Researcher: The target is the YprB ribonuclease H-like domain-containing protein from Halobacteria.

Target sequence: MILNKSAFDDLHDTEPLLLDIETDLQQDRIWLVGTYSYQNDAYRQFFEPDDESALLQELSEYLDDHGSEPIIYYGGNYFDEQCLSRRFDEHGITEGIDHLERAHDLGITAQQELFGPFNRHKLDVVASALGFEYQDPTVDGFVVGSKYTRYLLDGEEPDWDRLKQYNNDDVTALRTIVDHIRS

Starting minibinder: SLREELERFIERQVREFRGGSEDEVDAFLRDLHQEVVARADGRLSRDELFDLVVLMLRLQKAKAEARQ

Modeller: All structures and binding outcomes here are computed predictions, not measurements.

Researcher: With R to Y at position 30 and R to Q at position 46, would the binder lose grip?

Modeller: Yes, its predicted grip would loosen greatly. Binder R30, in helix 2, pairs with target D140, and R46, in helix 3, with target D28. Both replacements remove a positive charge, but no reliable pose emerges, and neither can be blamed individually.

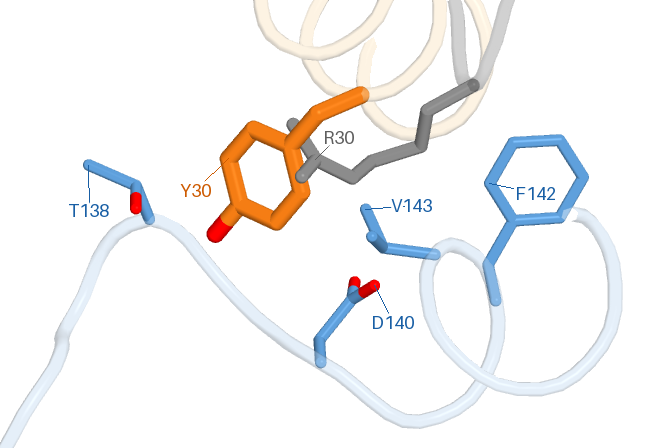
R to Y at position 30, old side chain gray and new orange, with target D140 and F142 in blue. Each close-up shows one of several predicted models, with close polar atoms joined by dashes; the text follows the consensus of the predictions, so the two can differ.

Researcher: Is L to F at position 29 better, worse or a tie?

Modeller: Far worse, by prediction. This helix 2 leucine rests against target F142. A larger, rigid ring may not fit there, though the complex is too uncertain to show that.

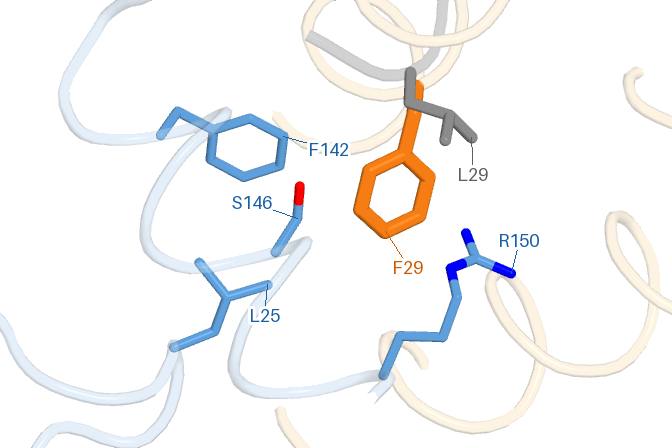
L to F at position 29, with target L25, F142 and S146.

Researcher: Does R to L at position 46 outperform the running best?

Modeller: No, it is predicted to underperform. Arginine forms a salt bridge with target D28 and hydrogen-bonds to the backbone of target Q26. Leucine's side chain can do neither and only grazes target Q27.

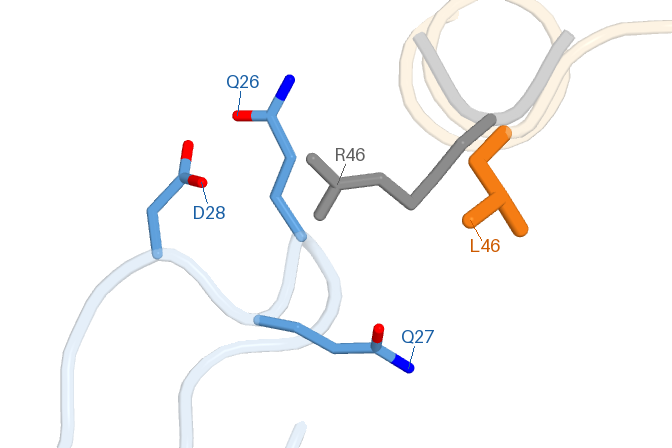
R to L at position 46, with target Q26, Q27 and D28.

Researcher: Do R to K at position 46 and R to P at position 58 strengthen the hold?

Modeller: No, modelled binding gets much weaker, with no dependable pose. Lysine keeps the charge at 46. Proline cannot make R58's salt bridge to target D154 and may distort helix 3, but its effect is not isolated.

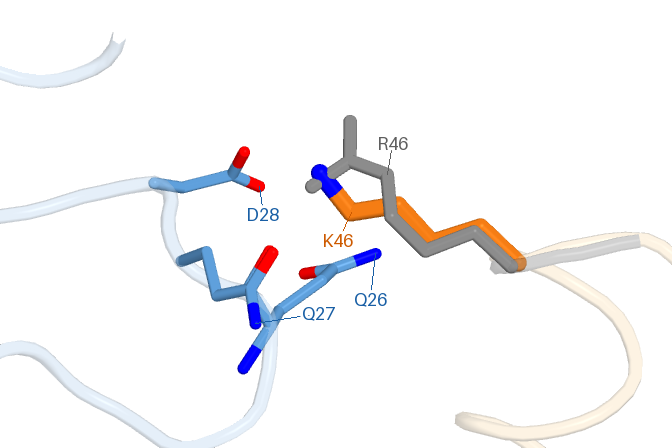
R to K at position 46, overlaid on the earlier pose, with target Q26, Q27 and D28.

Researcher: How do H to L at position 33 and D to Q at position 47 alter recognition?

Modeller: Predicted recognition worsens. Position 33, in helix 2, still touches target F142, and 47, in helix 3, still hydrogen-bonds to target Q26. Target R150 trades its salt bridge with binder D26 for hydrogen bonds to binder Q60 and the L57 backbone. These contacts do not clearly explain the decline.

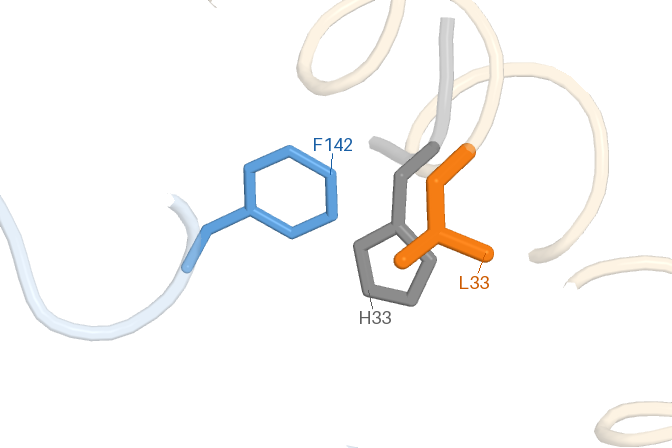
H to L at position 33, with target F142.

Researcher: Does E to Y at position 22 undermine what the running best does well?

Modeller: Yes, severely in the prediction, so the starting design stays. This helix 2 glutamate pairs with target K147 and R162. The variant cannot be placed reliably; neutral tyrosine probably suits that positive patch poorly.

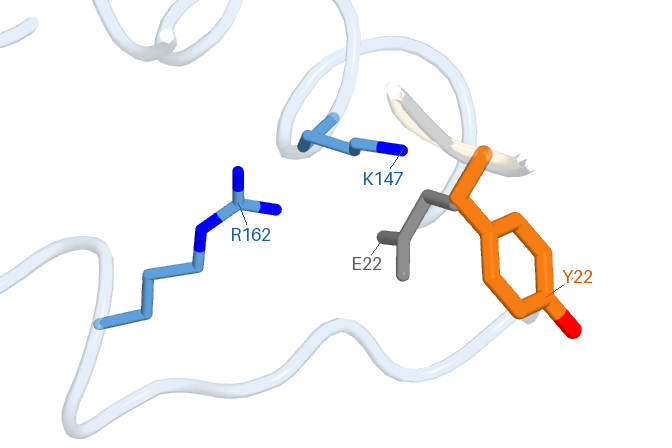
E to Y at position 22, with target K147 and R162.

Researcher: Would R to D at position 46 with D to Q at position 47 loosen the grip?

Modeller: No, the predicted grip tightens, and this design becomes the running best. Binder D46 makes no lasting contact, while Q47 keeps the hydrogen bond to target Q26. Target R150 again switches from binder D26 to L57 and Q60, and binder R58 loses target D154. Removing arginine from near target R86 may ease repulsion, but leucine removes it too and fares worse, so the cause is unclear.

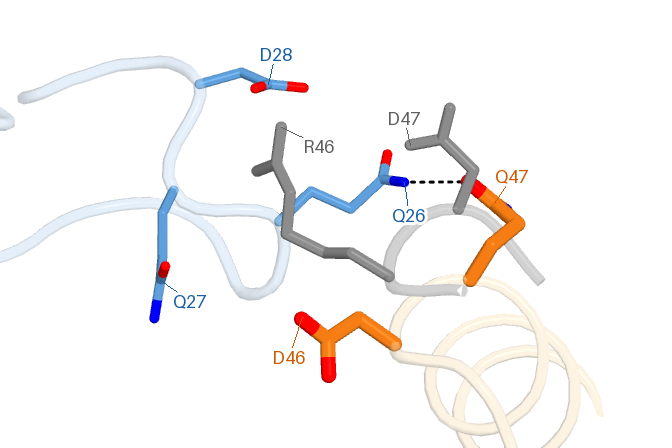
R to D at position 46 and D to Q at position 47, with target Q26, Q27 and D28.

Researcher: How would you tag Q to R at position 34 with Q to D at position 47: better, worse or tie?

Modeller: Much worse, as modelled. In helix 2, position 34 goes from brushing target D140 to forming a salt bridge with it. However, position 47 loses its hydrogen bond to target Q26, and binder Q60 loses target R150. A new charge pair does not guarantee a better interface.

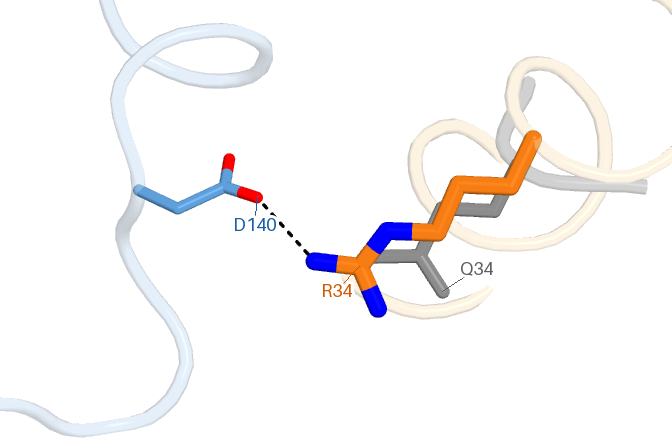
Q to R at position 34, with target D140.

Researcher: Does E to A at position 22 with V to F at position 54 outperform the running best?

Modeller: No, it is expected to underperform badly, and its placement is uncertain. Alanine removes the charge facing target K147 and R162, while phenylalanine may crowd the spot where helix 3's valine meets target L153. Either or both could matter.

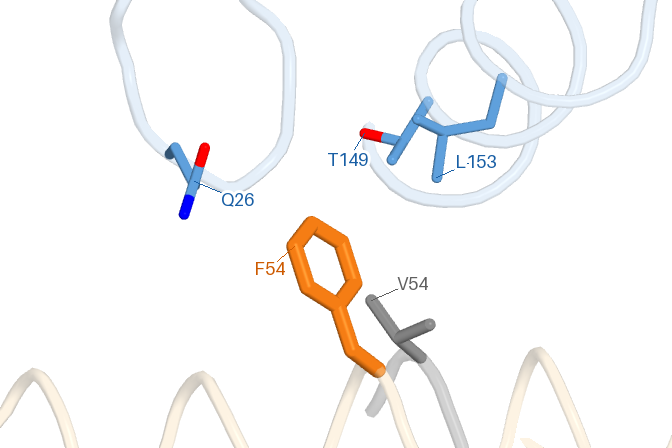
V to F at position 54, with target Q26, T149 and L153.

Researcher: Does Q to Y at position 34 strengthen the hold?

Modeller: No, predicted binding weakens sharply. Glutamine only skims target D140, tyrosine finds no stable partner, and binder Q60 loses its hydrogen bond to target R150. Such modest changes hardly explain so large a drop.

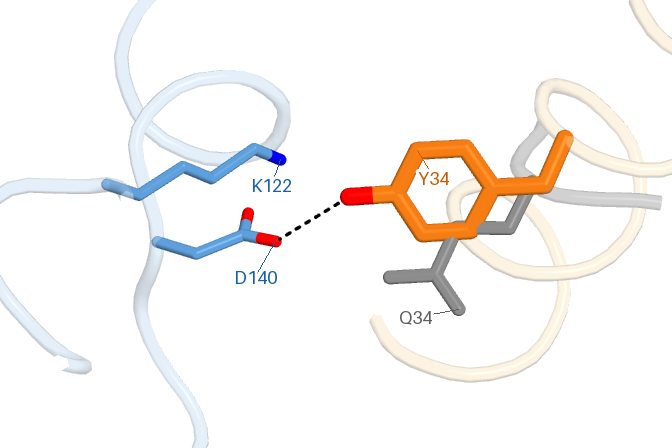
Q to Y at position 34, with target K122 and D140.

Researcher: How does F to S at position 50 alter recognition?

Modeller: Modelled recognition worsens. This helix 3 ring lies against target L25, Q26 and T149, whereas little serine scarcely reaches the first two. Binder Q47 also loses its bond to target Q26, and V54 leaves target L153, suggesting that the ring helps seat the helix.

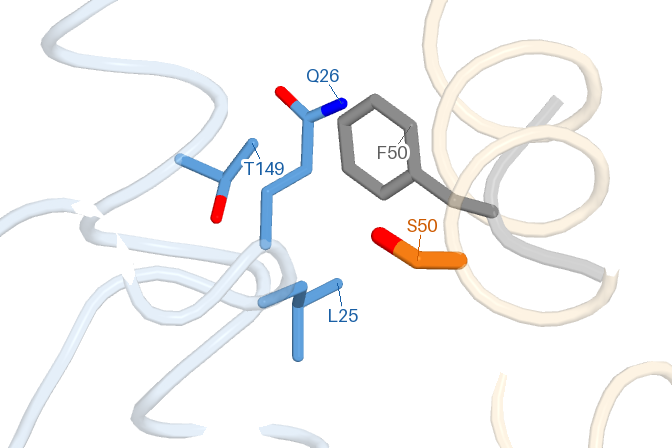
F to S at position 50, with target L25, Q26 and T149.

Researcher: Do D to T at position 26 and F to N at position 50 undermine the running best?

Modeller: Yes, predicted binding falls steeply. In helix 2, threonine keeps aspartate's contact with target V143 but loses the salt bridges to target K147 and R162. Binder E22 and D23 lose R162 too. Asparagine hydrogen-bonds to the backbone of target L25 in place of the ring's packing. Charge pairing and packing change together, so their shares are unknown.

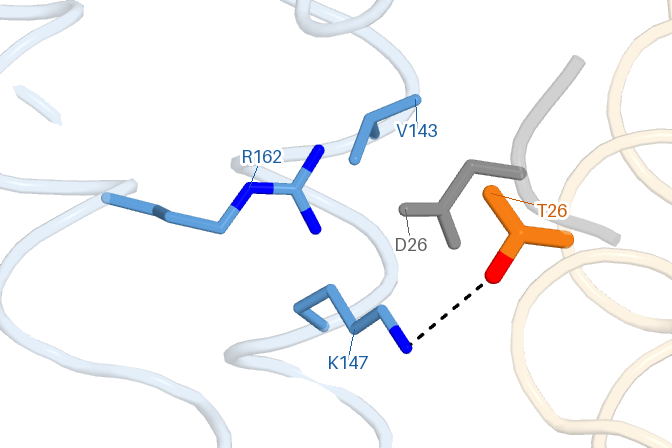
D to T at position 26, with target V143, K147 and R162.

Researcher: Would the binder lose grip with D to R at position 23 and V to Y at position 54?

Modeller: Yes, its computed grip loosens. In helix 2, aspartate pairs with target R162 but sits near target D136; arginine swaps the attraction and the repulsion. Tyrosine, although larger than valine, makes only glancing contact with target L153. Binder F50 also loses target T149, which hints at a poorer fit along helix 3.

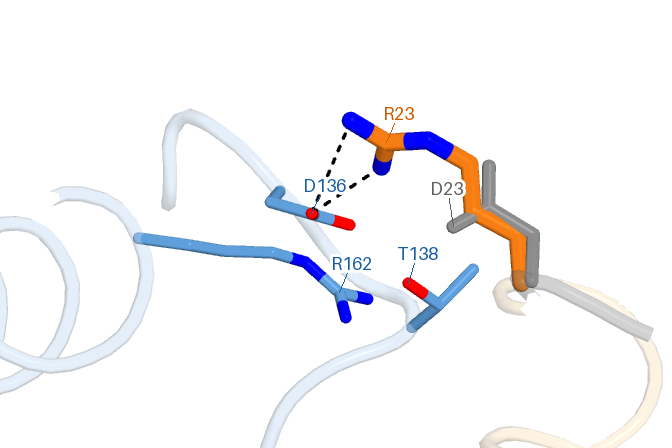
D to R at position 23, with target D136, T138 and R162.

Researcher: Better, worse or tie for D to E at position 23 with L to Y at position 57?

Modeller: Better, by prediction, and both replacements join the running best. Binder E23 rests on target T138, giving up both the R162 pairing and the repulsion from D136. In helix 3, Y57 keeps leucine's packing against target R150 and loses S146, but hydrogen-bonds to target D154, which leucine's side chain cannot do. Binder R58 also regains D154. Neither replacement can take sole credit.

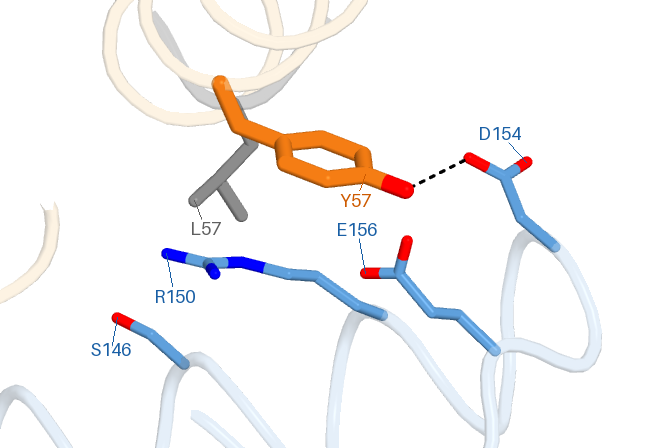
L to Y at position 57, with target S146, R150, D154 and E156.

Researcher: Does V to F at position 53 outperform the running best?

Modeller: Yes, it is predicted to outperform, and it is kept. This helix 3 valine touches only target F142, while phenylalanine also reaches target L25 and S146, plausibly filling spare room on a largely nonpolar patch. Salt bridges also form from binder D26 to target R150 and from binder R30 to target D140.

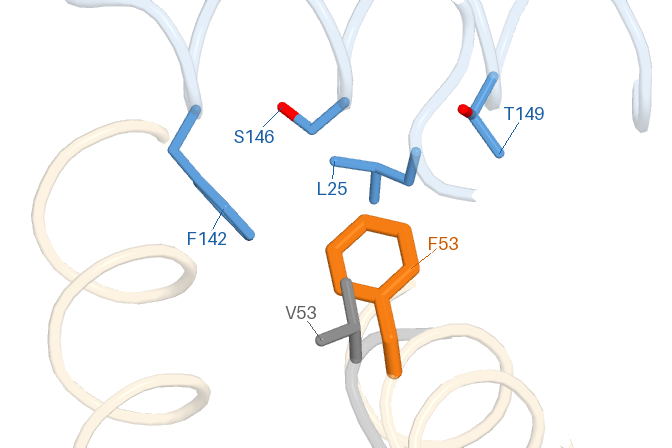
V to F at position 53, with target L25, F142 and S146.

Researcher: Which design is best overall?

Modeller: That last one, with a confidently modelled interface and far better predicted binding than the start. It carries E23, D46, Q47, F53 and Y57.

Final sequence: SLREELERFIERQVREFRGGSEEEVDAFLRDLHQEVVARADGRLSDQELFDLFVLMYRLQKAKAEARQ

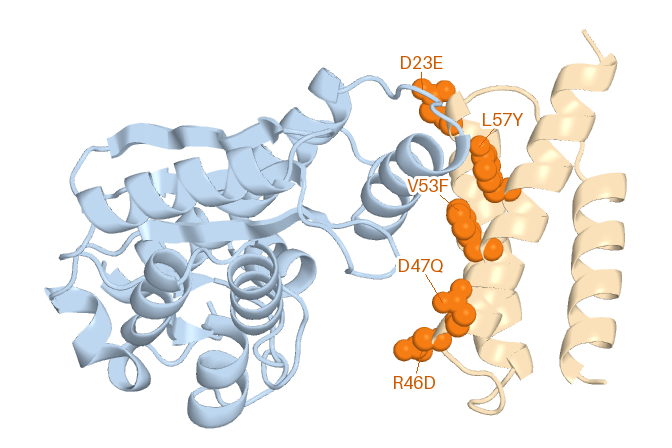
The final complex, target pale blue and binder pale orange, with side chains that differ from the start as orange spheres.

Researcher: What does this target want from a binder?

Modeller: On helix 2, the predictions favor complementary charges: acidic E22 and D26 facing the target's K147 and R162 patch, and basic R30 facing target D140. Binder E23 meets target T138, and H33 meets target F142.

On helix 3, they favor aromatic rings at 50 and 53 around target L25, and compact valine at 54 against target L153. Binder Y57, R58 and K61 offer hydrogen bonds and positive charges to target D154 and E156. Binder D46 and Q47 are favored as a pair, with Q47 bonding to target Q26.

They disfavor tyrosine at 22 or 34, phenylalanine at 29, leucine at 46 and serine at 50. Combined replacements also suggest, less firmly, avoiding a neutral residue at 26, rings at 54 and proline at 58. Added bulk appears to help only where the target leaves room for it.